# Editing a minibinder against a YbjN domain protein

The starting design is a 64-residue minibinder, modelled with its fourth strand paired against a strand of its target, a YbjN domain-containing protein from Armatimonadota. All structures and binding effects here are computed, and only experiments could confirm them.

Target: MEQAIAIGERQDMTRLTHWILPLVGSAALAGGVFLPAQDTQLDAKQLKEMITNLGYVPKDLAEGKFEFVVSREGLDIPLAAEVSASKNYVWLTAYFGQIPTDFGDRPLKMLRANFEVQPSQFYITKSDKLMMGIALDNRNIHPAILRRNVDKVAKDVASTQALWTFDGFDQSGPQTQAR

Starting design: MKKRIAVFRRKKDKKIRFEVFSDGRLYYRNGGYVIAFRKNSKIYESLLERLLSKDQFEIERIEE

In silico complex, binder last:
């Protein structure tokens, strides 16, 4: 790959190419983020502080796990936040309770919804708890990134409420209730 | 503060219930607390109508 840098990658190419000019390489030269900042990971205390600084009021659910409420679309949505055991991820999760005994085809519908709401996803834990969550790569998370992902998962919780409540809750089908 | 004025409990699965509070919020519980629905949510009236139909839920008095 010659210059490999076809940079193409960016397809927006390119008045360049194949050249070896470091001219605007000044940009490349100036791309120096110092090594010290390259892979900052949040720990639990830093995560809680960042949530607080976004204007939420986290409370402890367990050691290193916090809950805070996000109001979206008329719902008050409790979200939990925690750093994964490996420290590689920050999880933002919503809890929907135990899966109902009459779940029907909702697991299939949730699997389909996962494509639409990504990177949020529905999942069921080993103890049969129904959840929605989003995992952030725990590298260089700053407040705007955290805020965006909090907003994303809260929006997805709100927009999928017909899936995680109970059978027959969906009111978008008016013909279903009359019978 | 606000007080609980009614509970709608699911007939087929008693861990599922909606608690109505004096400020109008509906707290959805499935074993534990899940989420609250405010009176201004788009689905609030439909949800309440569904609960009052007694199809899946029965109401429990609250005088506390």
């Amino acid at each position: 790959m010659e210059q490999a840098i076809a940079i193409g990658e960016r397809q927006d190419m390119t008045r360049l190419t194949h050249w070896i000019l470091p001219l605007v390489g000044s940009a490349a030269l100036a791309g120096g983020v110092f090594l010290p900042a390259q892979d900052t990971q949040l720990d639990a205390k830093q995560l809680k502080e960042m949530i607080t600084n976004l204007g939420y009021v986290p409370k402890d659910l367990a050691e290193g796990k916090f809950e805070f409420v996000v109001s979206r679309e008329g719902l008050d949505i409790p979200l939990a936040a925690e750093v994964s055991a490996s420290k590689n991820y920050v999880w933002l999760t919503a809890y929907f309770g135990q899966i109902p005994t009459d779940f029907g085809d909702r697991p299939l519908k949730m699997l389909r919804a996962n494509f639409e709401v990504q990177p949020s996803q529905f999942y069921i834990t080993k103890s049969d708890k129904l959840m929605m969550g989003i995992a952030l790569d725990n590298r260089n998370i700053h407040p705007a990134i955290l805020r965006r992902n909090v907003d994303k998962v809260a929006k997805d919780v709100a927009s999928t409420q017909a899936l995680w409540t109970f059978d027959g809750f969906d009111q978008s089908g008016p013909q279903t209730q009359a019978r | 503060m606000k007080k609980r004025i009614a509970v709608f409990r699911r007939k087929k699965d008693k861990k599922i219930r909606f608690e109505v509070f004096s400020d109008g919020r509906l707290y959805y519980r499935n074993g534990g607390y899940v989420i609250a629905f405010r009176k201004n949510s788009k689905i609030y009236e439909s949800l309440l109508e569904r609960l009052l139909s007694k199809d899946q839920f029965e109401i429990e008095r609250i005088e506390e």

The binder's Ala36 and Arg38 form backbone hydrogen bonds with target Asp76 and Gly74, while its Ile35 and Phe37 supply hydrophobic contacts. Binder Tyr28 and Ile43 rest against a target helix, and binder Asn30 bonds to the backbone of target Phe96 and Gln98. Salt bridges link the binder's Arg25 and Arg38 to target Asp76, and its Arg10 to target Asp102.

Every edit is made in the binder. Each design is built on the running best, initially the starting design, and compared with it.

## 1. Asn30Leu/Ser46Asn

Problem: What does Asn30Leu/Ser46Asn, in strand 3 and the helix, do?

Solution: Predicted affinity is lower, so the edits are dropped. Asn30 hydrogen-bonds to the backbone of target Phe96 and Gln98. Leucine keeps a backbone link to Gln98 and touches target Phe166, but loses the Phe96 bond, which may matter more. Neither residue at 46 makes steady contact.

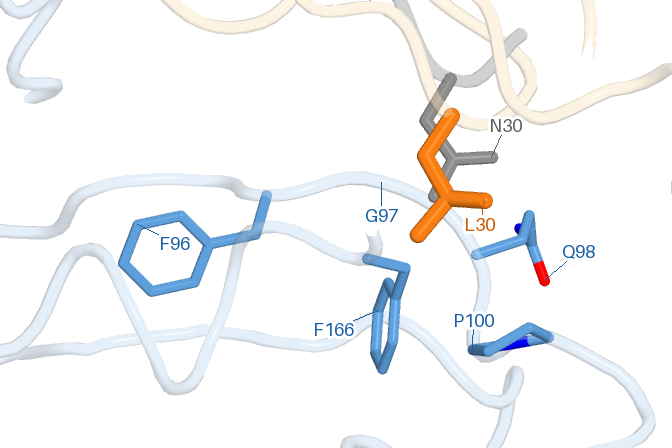
Asn30Leu near target Phe96, Gln98 and Phe166, with the old side chain gray, the new one orange and target residues blue. The close-ups each come from a single predicted structure, whose polar contacts are dashed; only those that persist from model to model count as bonds in the text.

## 2. Arg10Tyr/Phe18Tyr

Problem: How does Arg10Tyr/Phe18Tyr, in the first two strands, fare?

Solution: It is a far poorer predicted binder, with no reliable placement on the target, and is discarded. Tyrosine cannot reproduce Arg10's salt bridge to target Asp102, a possible cause. Phe18 has no steady contact to lose, though the two effects cannot be separated.

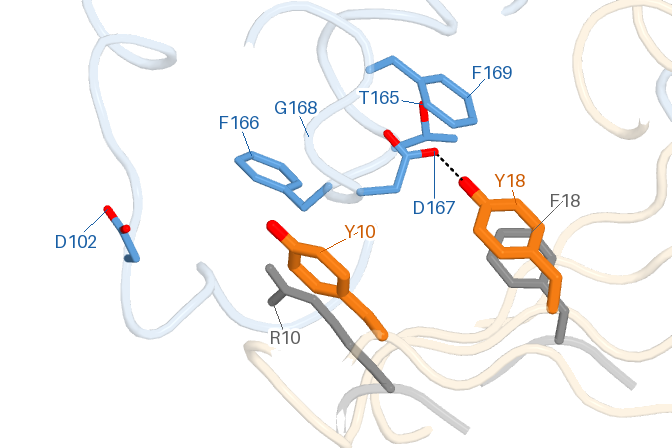
Arg10Tyr/Phe18Tyr near target Asp102, Thr165 and Phe166.

## 3. Ala36Asn/Arg50Tyr

Problem: What follows from Ala36Asn/Arg50Tyr, in strand 4 and the helix?

Solution: The pair is computed to be unfavorable and is not kept. Asn36 adds a hydrogen bond to target Asp76. Tyr50 trades arginine's bond to the backbone of target Gly168 for packing against Phe166 and Phe169. Binder Ile35 also loses target Ile77, so the new contacts apparently fail to cover the losses.

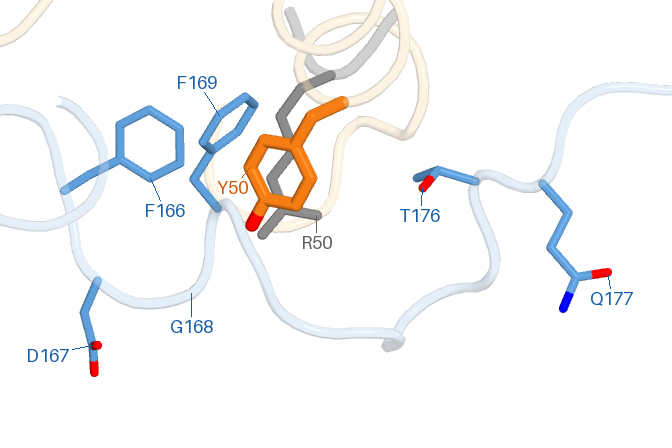
Arg50Tyr near target Phe166, Gly168 and Phe169.

## 4. Tyr33Phe/Phe37Met

Problem: How does Tyr33Phe/Phe37Met, in a loop and strand 4, affect binding?

Solution: It is predicted to weaken binding, leaving the running best unchanged. Tyr33 only grazes the target, whereas Phe33 lies against target Tyr95, Phe96 and Gly97. Met37 meets target Leu75 just as Phe37 does. These contacts do not explain the decline.

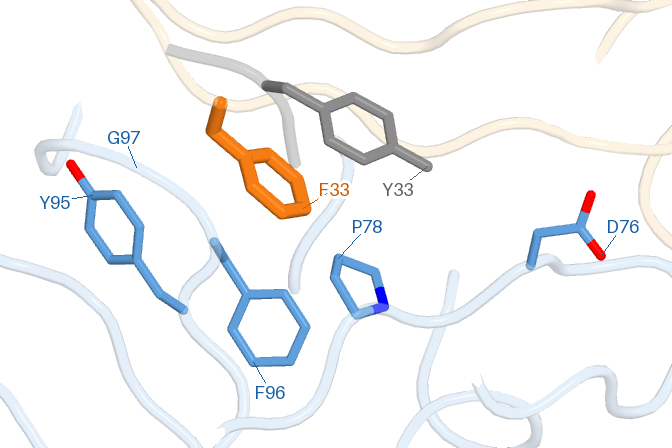
Tyr33Phe near target Tyr95, Phe96 and Gly97.

## 5. Leu47Asn/Phe57Met

Problem: What comes of Leu47Asn/Phe57Met, in the helix and strand 5?

Solution: Predicted affinity is about the same, and the running best stands. Unlike leucine, Asn47 can hydrogen-bond to target Gln161, and does. Met57 gives up phenylalanine's faint contact with target Phe166, and binder Lys15 loses target Gln98. Small gains and losses may cancel.

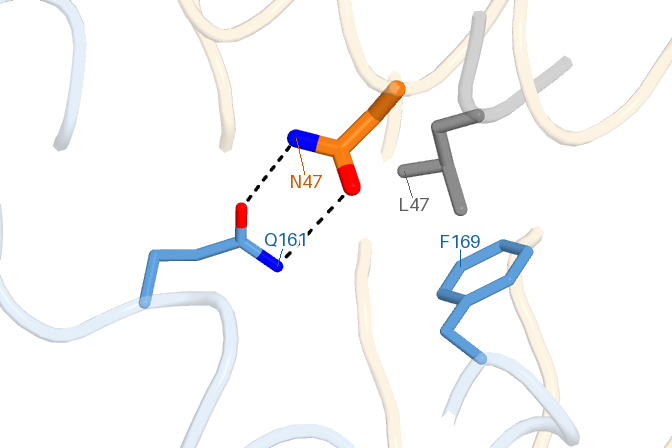
Leu47Asn near target Gln161 and Phe169.

## 6. Ser41Thr/Arg50Phe

Problem: What is the effect of Ser41Thr/Arg50Phe, in a loop and the helix?

Solution: Predicted affinity is much lower, and both edits are dropped. Thr41 touches target Gly74 as serine does. Phe50 lies against target Phe166, Gly168 and Phe169 but loses arginine's hydrogen bond, and binder Ile35 again loses target Ile77. Together with design 3, this suggests that a ring substitutes poorly for arginine here.

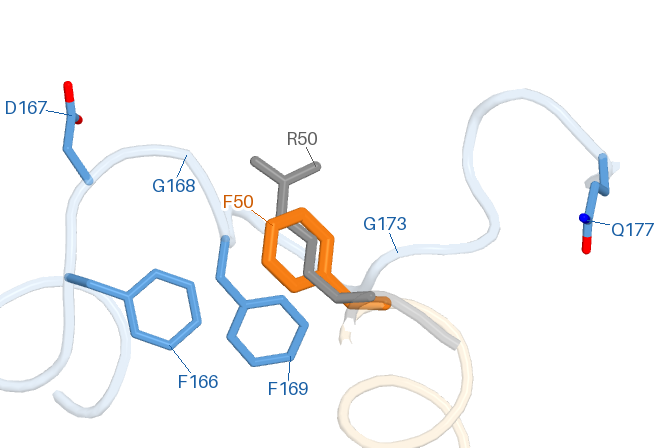
Arg50Phe near target Phe166, Gly168 and Phe169.

## 7. Asn30Arg/Ile43Val

Problem: Where does Asn30Arg/Ile43Val, in strand 3 and the helix, leave the design?

Solution: It is a poorer predicted binder and is set aside. Arg30 bonds to the backbone of target Gln98 and Ile99 but, like leucine, gives up the bond to Phe96. Val43 retains target Gln161 and adds Gly74 and Leu75. Compact asparagine may fit position 30 better than either replacement.

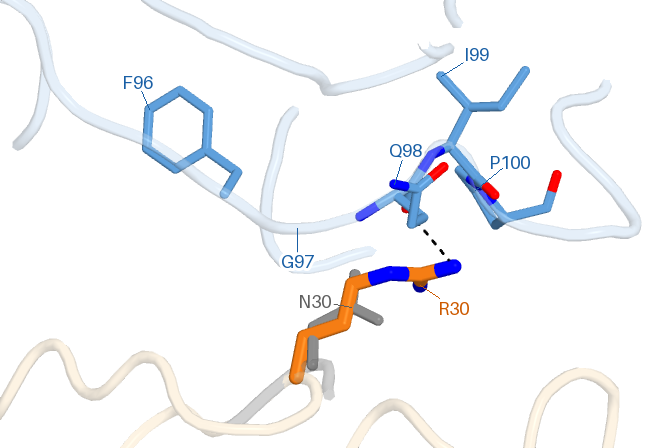
Asn30Arg near target Phe96, Gln98 and Ile99.

## 8. Ser41Asp/Ile43Val

Problem: What happens with Ser41Asp/Ile43Val, in a loop and the helix just beyond it?

Solution: The pair is computed to be strongly unfavorable, gives no dependable binding arrangement, and is discarded. Ser41 and Ile43 originally touch target Gly74 and Gln161. Since design 7 docks with Val43, suspicion falls on Asp41, whose negative charge might repel nearby target Glu73.

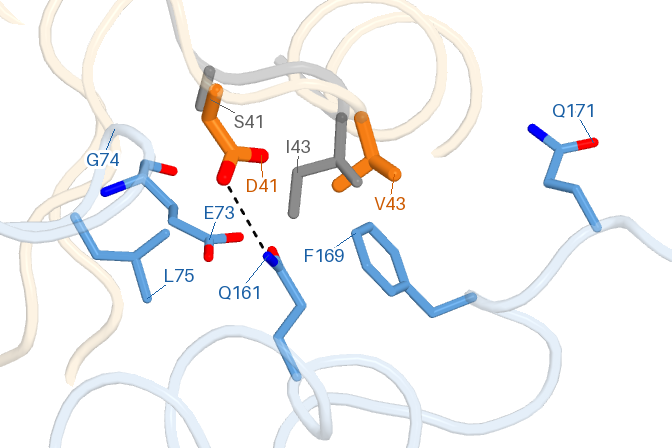
Ser41Asp/Ile43Val near target Glu73, Gly74 and Gln161.

## 9. Ala36Val/Phe37Arg

Problem: How do the adjacent strand 4 edits Ala36Val/Phe37Arg fare?

Solution: They are computed to be roughly neutral and are not adopted. The binder shifts: Val36 leaves target Asp76 for Leu75, while Arg37 leaves Leu75 to form a backbone bond with Gly74 and a salt bridge with Asp76. Binder Ile35 loses target Ile77 and Trp164. The strands seem to pair in a different register, with no net gain.

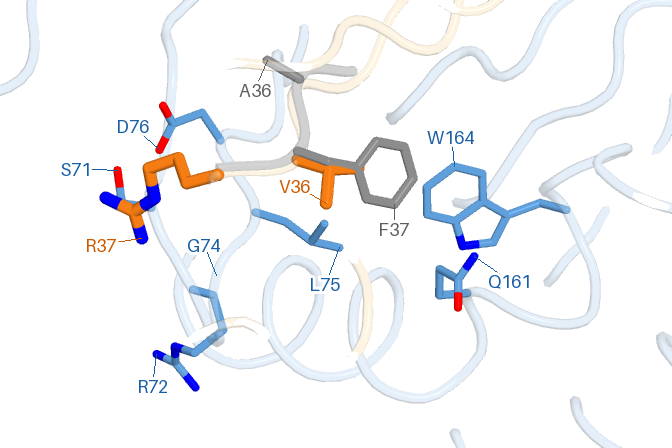
Ala36Val/Phe37Arg near target Gly74, Leu75 and Asp76.

## 10. Asn30Asp/Ile35Glu

Problem: What does Asn30Asp/Ile35Glu, adding acids to strands 3 and 4, do?

Solution: It is predicted to weaken binding severely, with no trustworthy pose, and is dropped. Ile35 normally nestles against target Ile77 and Trp164, where burying a charge is probably costly. Aspartate also lacks the amide group with which Asn30 can donate hydrogen bonds to the target backbone. Either edit could be responsible.

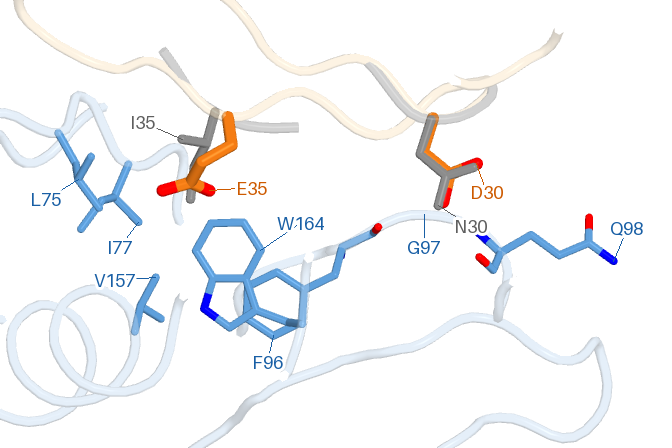
Asn30Asp/Ile35Glu laid onto the earlier design's pose, near target Ile77, Phe96, Gln98 and Trp164.

## 11. Arg10Glu/Ala36Leu

Problem: How does Arg10Glu/Ala36Leu, in strands 1 and 4, compare?

Solution: Its predicted affinity is lower, so the running best remains. Reversing the charge at 10 removes the salt bridge to target Asp102, although binder Lys12 takes it up as the pose shifts. Leu36 keeps alanine's contacts with target Asp76, but binder Ile35 loses target Ile77. The substitute bridge may not compensate for the altered fit.

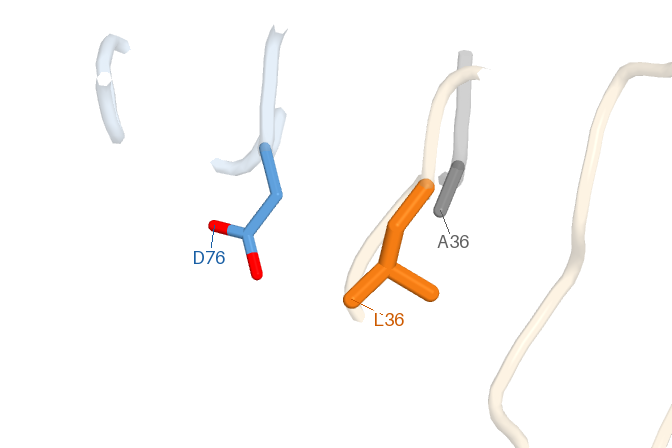
Ala36Leu beside target Asp76.

## 12. Lys15Arg/Tyr28Phe

Problem: What results from Lys15Arg/Tyr28Phe, in a loop and strand 3?

Solution: This is a better predicted binder and becomes the running best. Arg15 keeps lysine's contact with target Gln98 and adds a bond to the backbone of Ile99. Phe28 still rests on target Trp164 and Thr165, without tyrosine's bond to the Thr165 backbone. The new bond, a ring freed of its polar hydroxyl, or both may help.

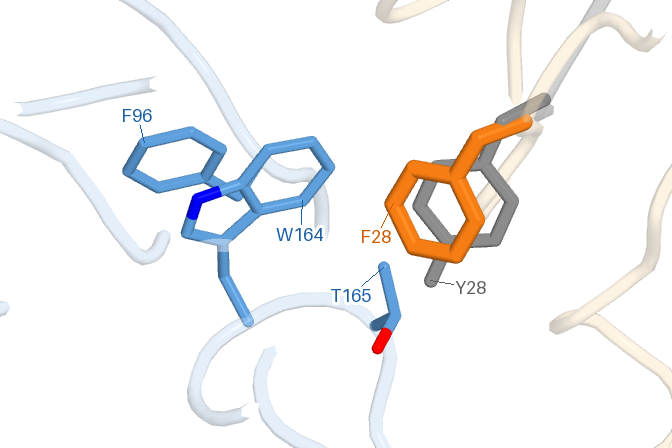
Tyr28Phe near target Phe96, Trp164 and Thr165.

## 13. Phe28Tyr/Ser53Lys

Problem: What does Phe28Tyr/Ser53Lys, restoring the strand 3 tyrosine and altering the helix, do?

Solution: The combination is computed to be unfavorable and is not kept. Tyr28 packs as phenylalanine does and adds a bond to the backbone of target Trp164. Neither residue at 53 holds a steady contact. With design 12, this suggests that the hydroxyl does not repay the cost of leaving water, though Lys53 could also contribute.

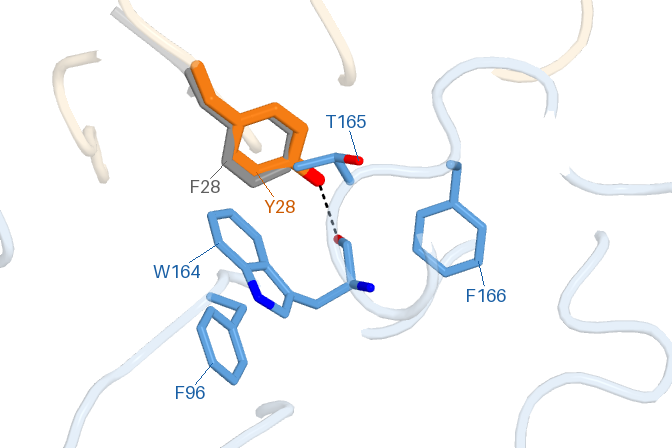
Phe28Tyr near target Trp164, Thr165 and Phe166.

## 14. Phe18Tyr/Asn40Gly

Problem: How does Phe18Tyr/Asn40Gly, in strand 2 and a loop, affect binding?

Solution: It is predicted to strengthen binding, and both edits carry forward. Phe18 touches target Thr165 in the running best, and tyrosine's hydroxyl lets it bond to that residue's backbone. Position 40 has no steady contact either way, though glycine may ease the turn. Binder Phe28 gains target Phe166, and an unfavorable approach of binder Asp13 to target Asp102 disappears. Design 2 also contains Tyr18, so its setting evidently matters.

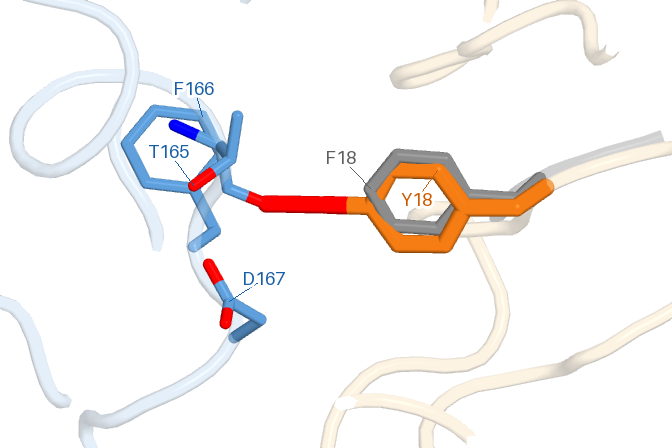
Phe18Tyr near target Thr165, Phe166 and Asp167.

## 15. Ala36Gln/Arg38Leu

Problem: What comes of Ala36Gln/Arg38Leu, both in strand 4?

Solution: Predicted affinity falls sharply, and the edits are dropped. Both positions keep their backbone bonds, and Gln36 adds packing against target Asp76. Leu38, however, loses arginine's hydrogen bond to target Ser71 and its salt bridge to Asp76. Binder Arg25's bridge also disappears, so an Asp76 stripped of its charged partners is a plausible cause.

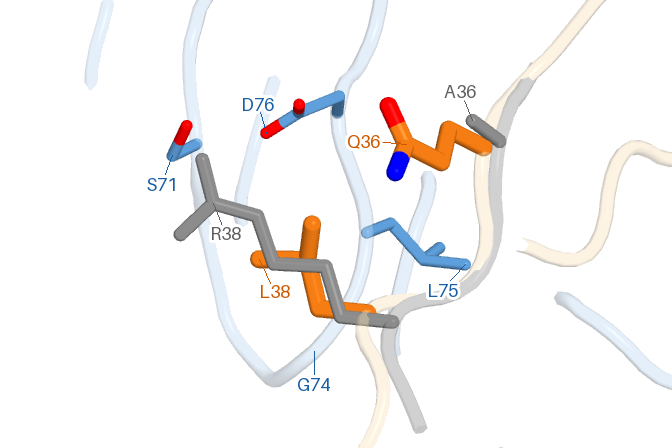
Ala36Gln/Arg38Leu near target Ser71, Gly74 and Asp76.

## 16. Arg25Asn/Ile35Glu

Problem: How does Arg25Asn/Ile35Glu, in strands 3 and 4, fare?

Solution: It is a much poorer predicted binder, cannot be placed with confidence, and is discarded. Neutral asparagine cannot replace Arg25's salt bridge to target Asp76. Ile35 sits among target Leu75, Ile77, Phe96 and Trp164 in the running best. Both Glu35 designs lose a reliable pose, suggesting that this hydrophobic patch rejects charge.

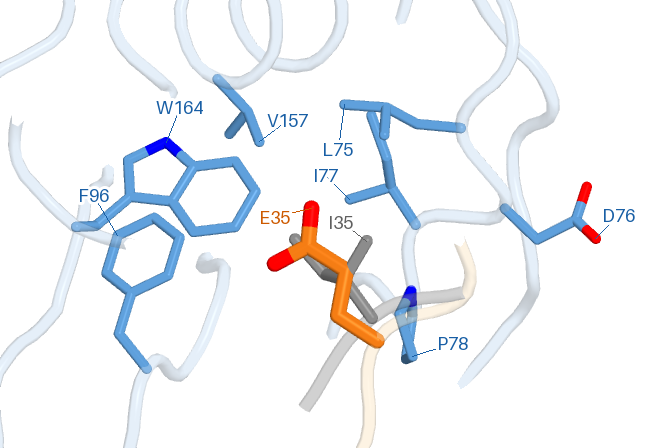
Arg25Asn/Ile35Glu laid onto the earlier design's pose, showing position 35 near target Leu75, Ile77, Phe96 and Trp164.

## 17. Val34Glu/Leu47Phe

Problem: What follows from Val34Glu/Leu47Phe, in strand 4 and the helix?

Solution: The edits are predicted to weaken binding greatly and are not retained. Glu34 loses valine's packing against target Phe96 and only brushes Pro78. Phe47 presses on target Thr165 and Asp167, which leucine scarcely reaches. Binder Ile35 and Phe37 lose target Ile77 and Trp164, respectively, so the new charge or the added bulk may disturb the hydrophobic center.

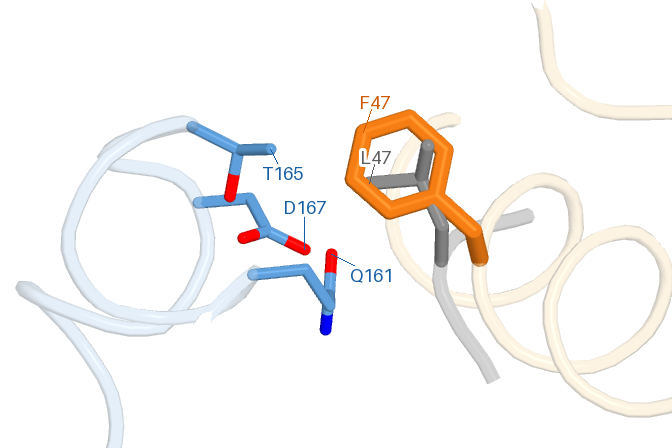
Leu47Phe near target Gln161, Thr165 and Asp167.

## 18. Ala36Thr/Glu64Gln

Problem: What is the effect of Ala36Thr/Glu64Gln, in strand 4 and at the C-terminus?

Solution: Predicted affinity is higher, making this the running best. Thr36 keeps the backbone bond to target Asp76 and adds packing that alanine lacks in the preceding best. Leucine, asparagine and glutamine also pack there in poorer designs, so threonine's small, strand-favoring branched shape may matter more. Gln64, like glutamate, makes no steady contact, but removing a negative charge could also help against this acidic site.

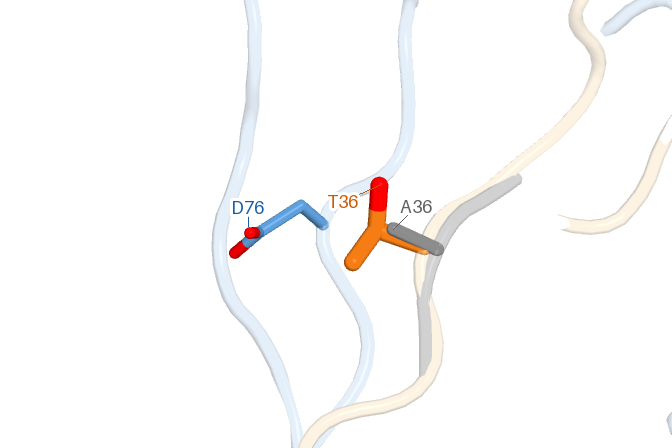
Ala36Thr beside target Asp76.

## What the target wants

Design 18 is the best overall, with a confidently modelled interface and far higher predicted affinity than the start. It carries Lys15Arg/Phe18Tyr/Tyr28Phe/Ala36Thr/Asn40Gly/Glu64Gln.

Final design: MKKRIAVFRRKKDKRIRYEVFSDGRLYFRNGGYVITFRKGSKIYESLLERLLSKDQFEIERIEQ

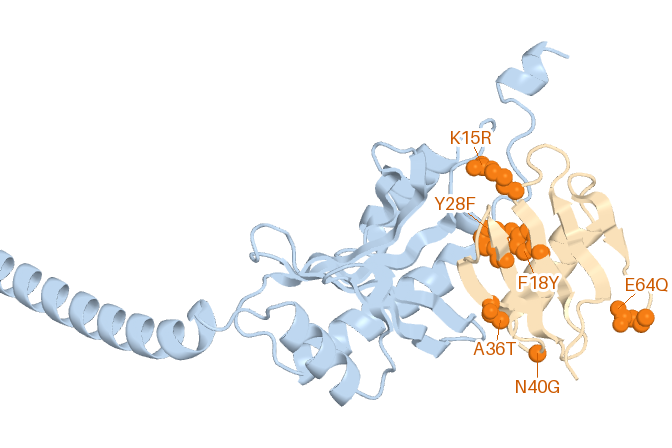
The whole final complex, with the target pale blue, the binder pale orange and side chains that differ from the start as orange spheres.

The predictions favor a binder strand paired with target Gly74 and Asp76, with a small branched residue such as threonine at 36. They favor hydrophobic side chains at binder positions 28, 34, 35 and 37, covering target Leu75, Ile77, Phe96 and Trp164.

Around this center, they favor binder arginines at 38, 10 and 50, facing target Asp76, Asp102 and Asp167, respectively. The binder's Asn30 and Tyr18 supply hydrogen bonds to the target backbone, and its Arg15 rests on target Gln98.

Acids at binder positions 10, 30, 34, 35 and 41, rings at 50, and loss of Arg25 or Arg38 all accompany poorer predicted binding and look best avoided. Because the edits come in pairs, each of these preferences remains an inference.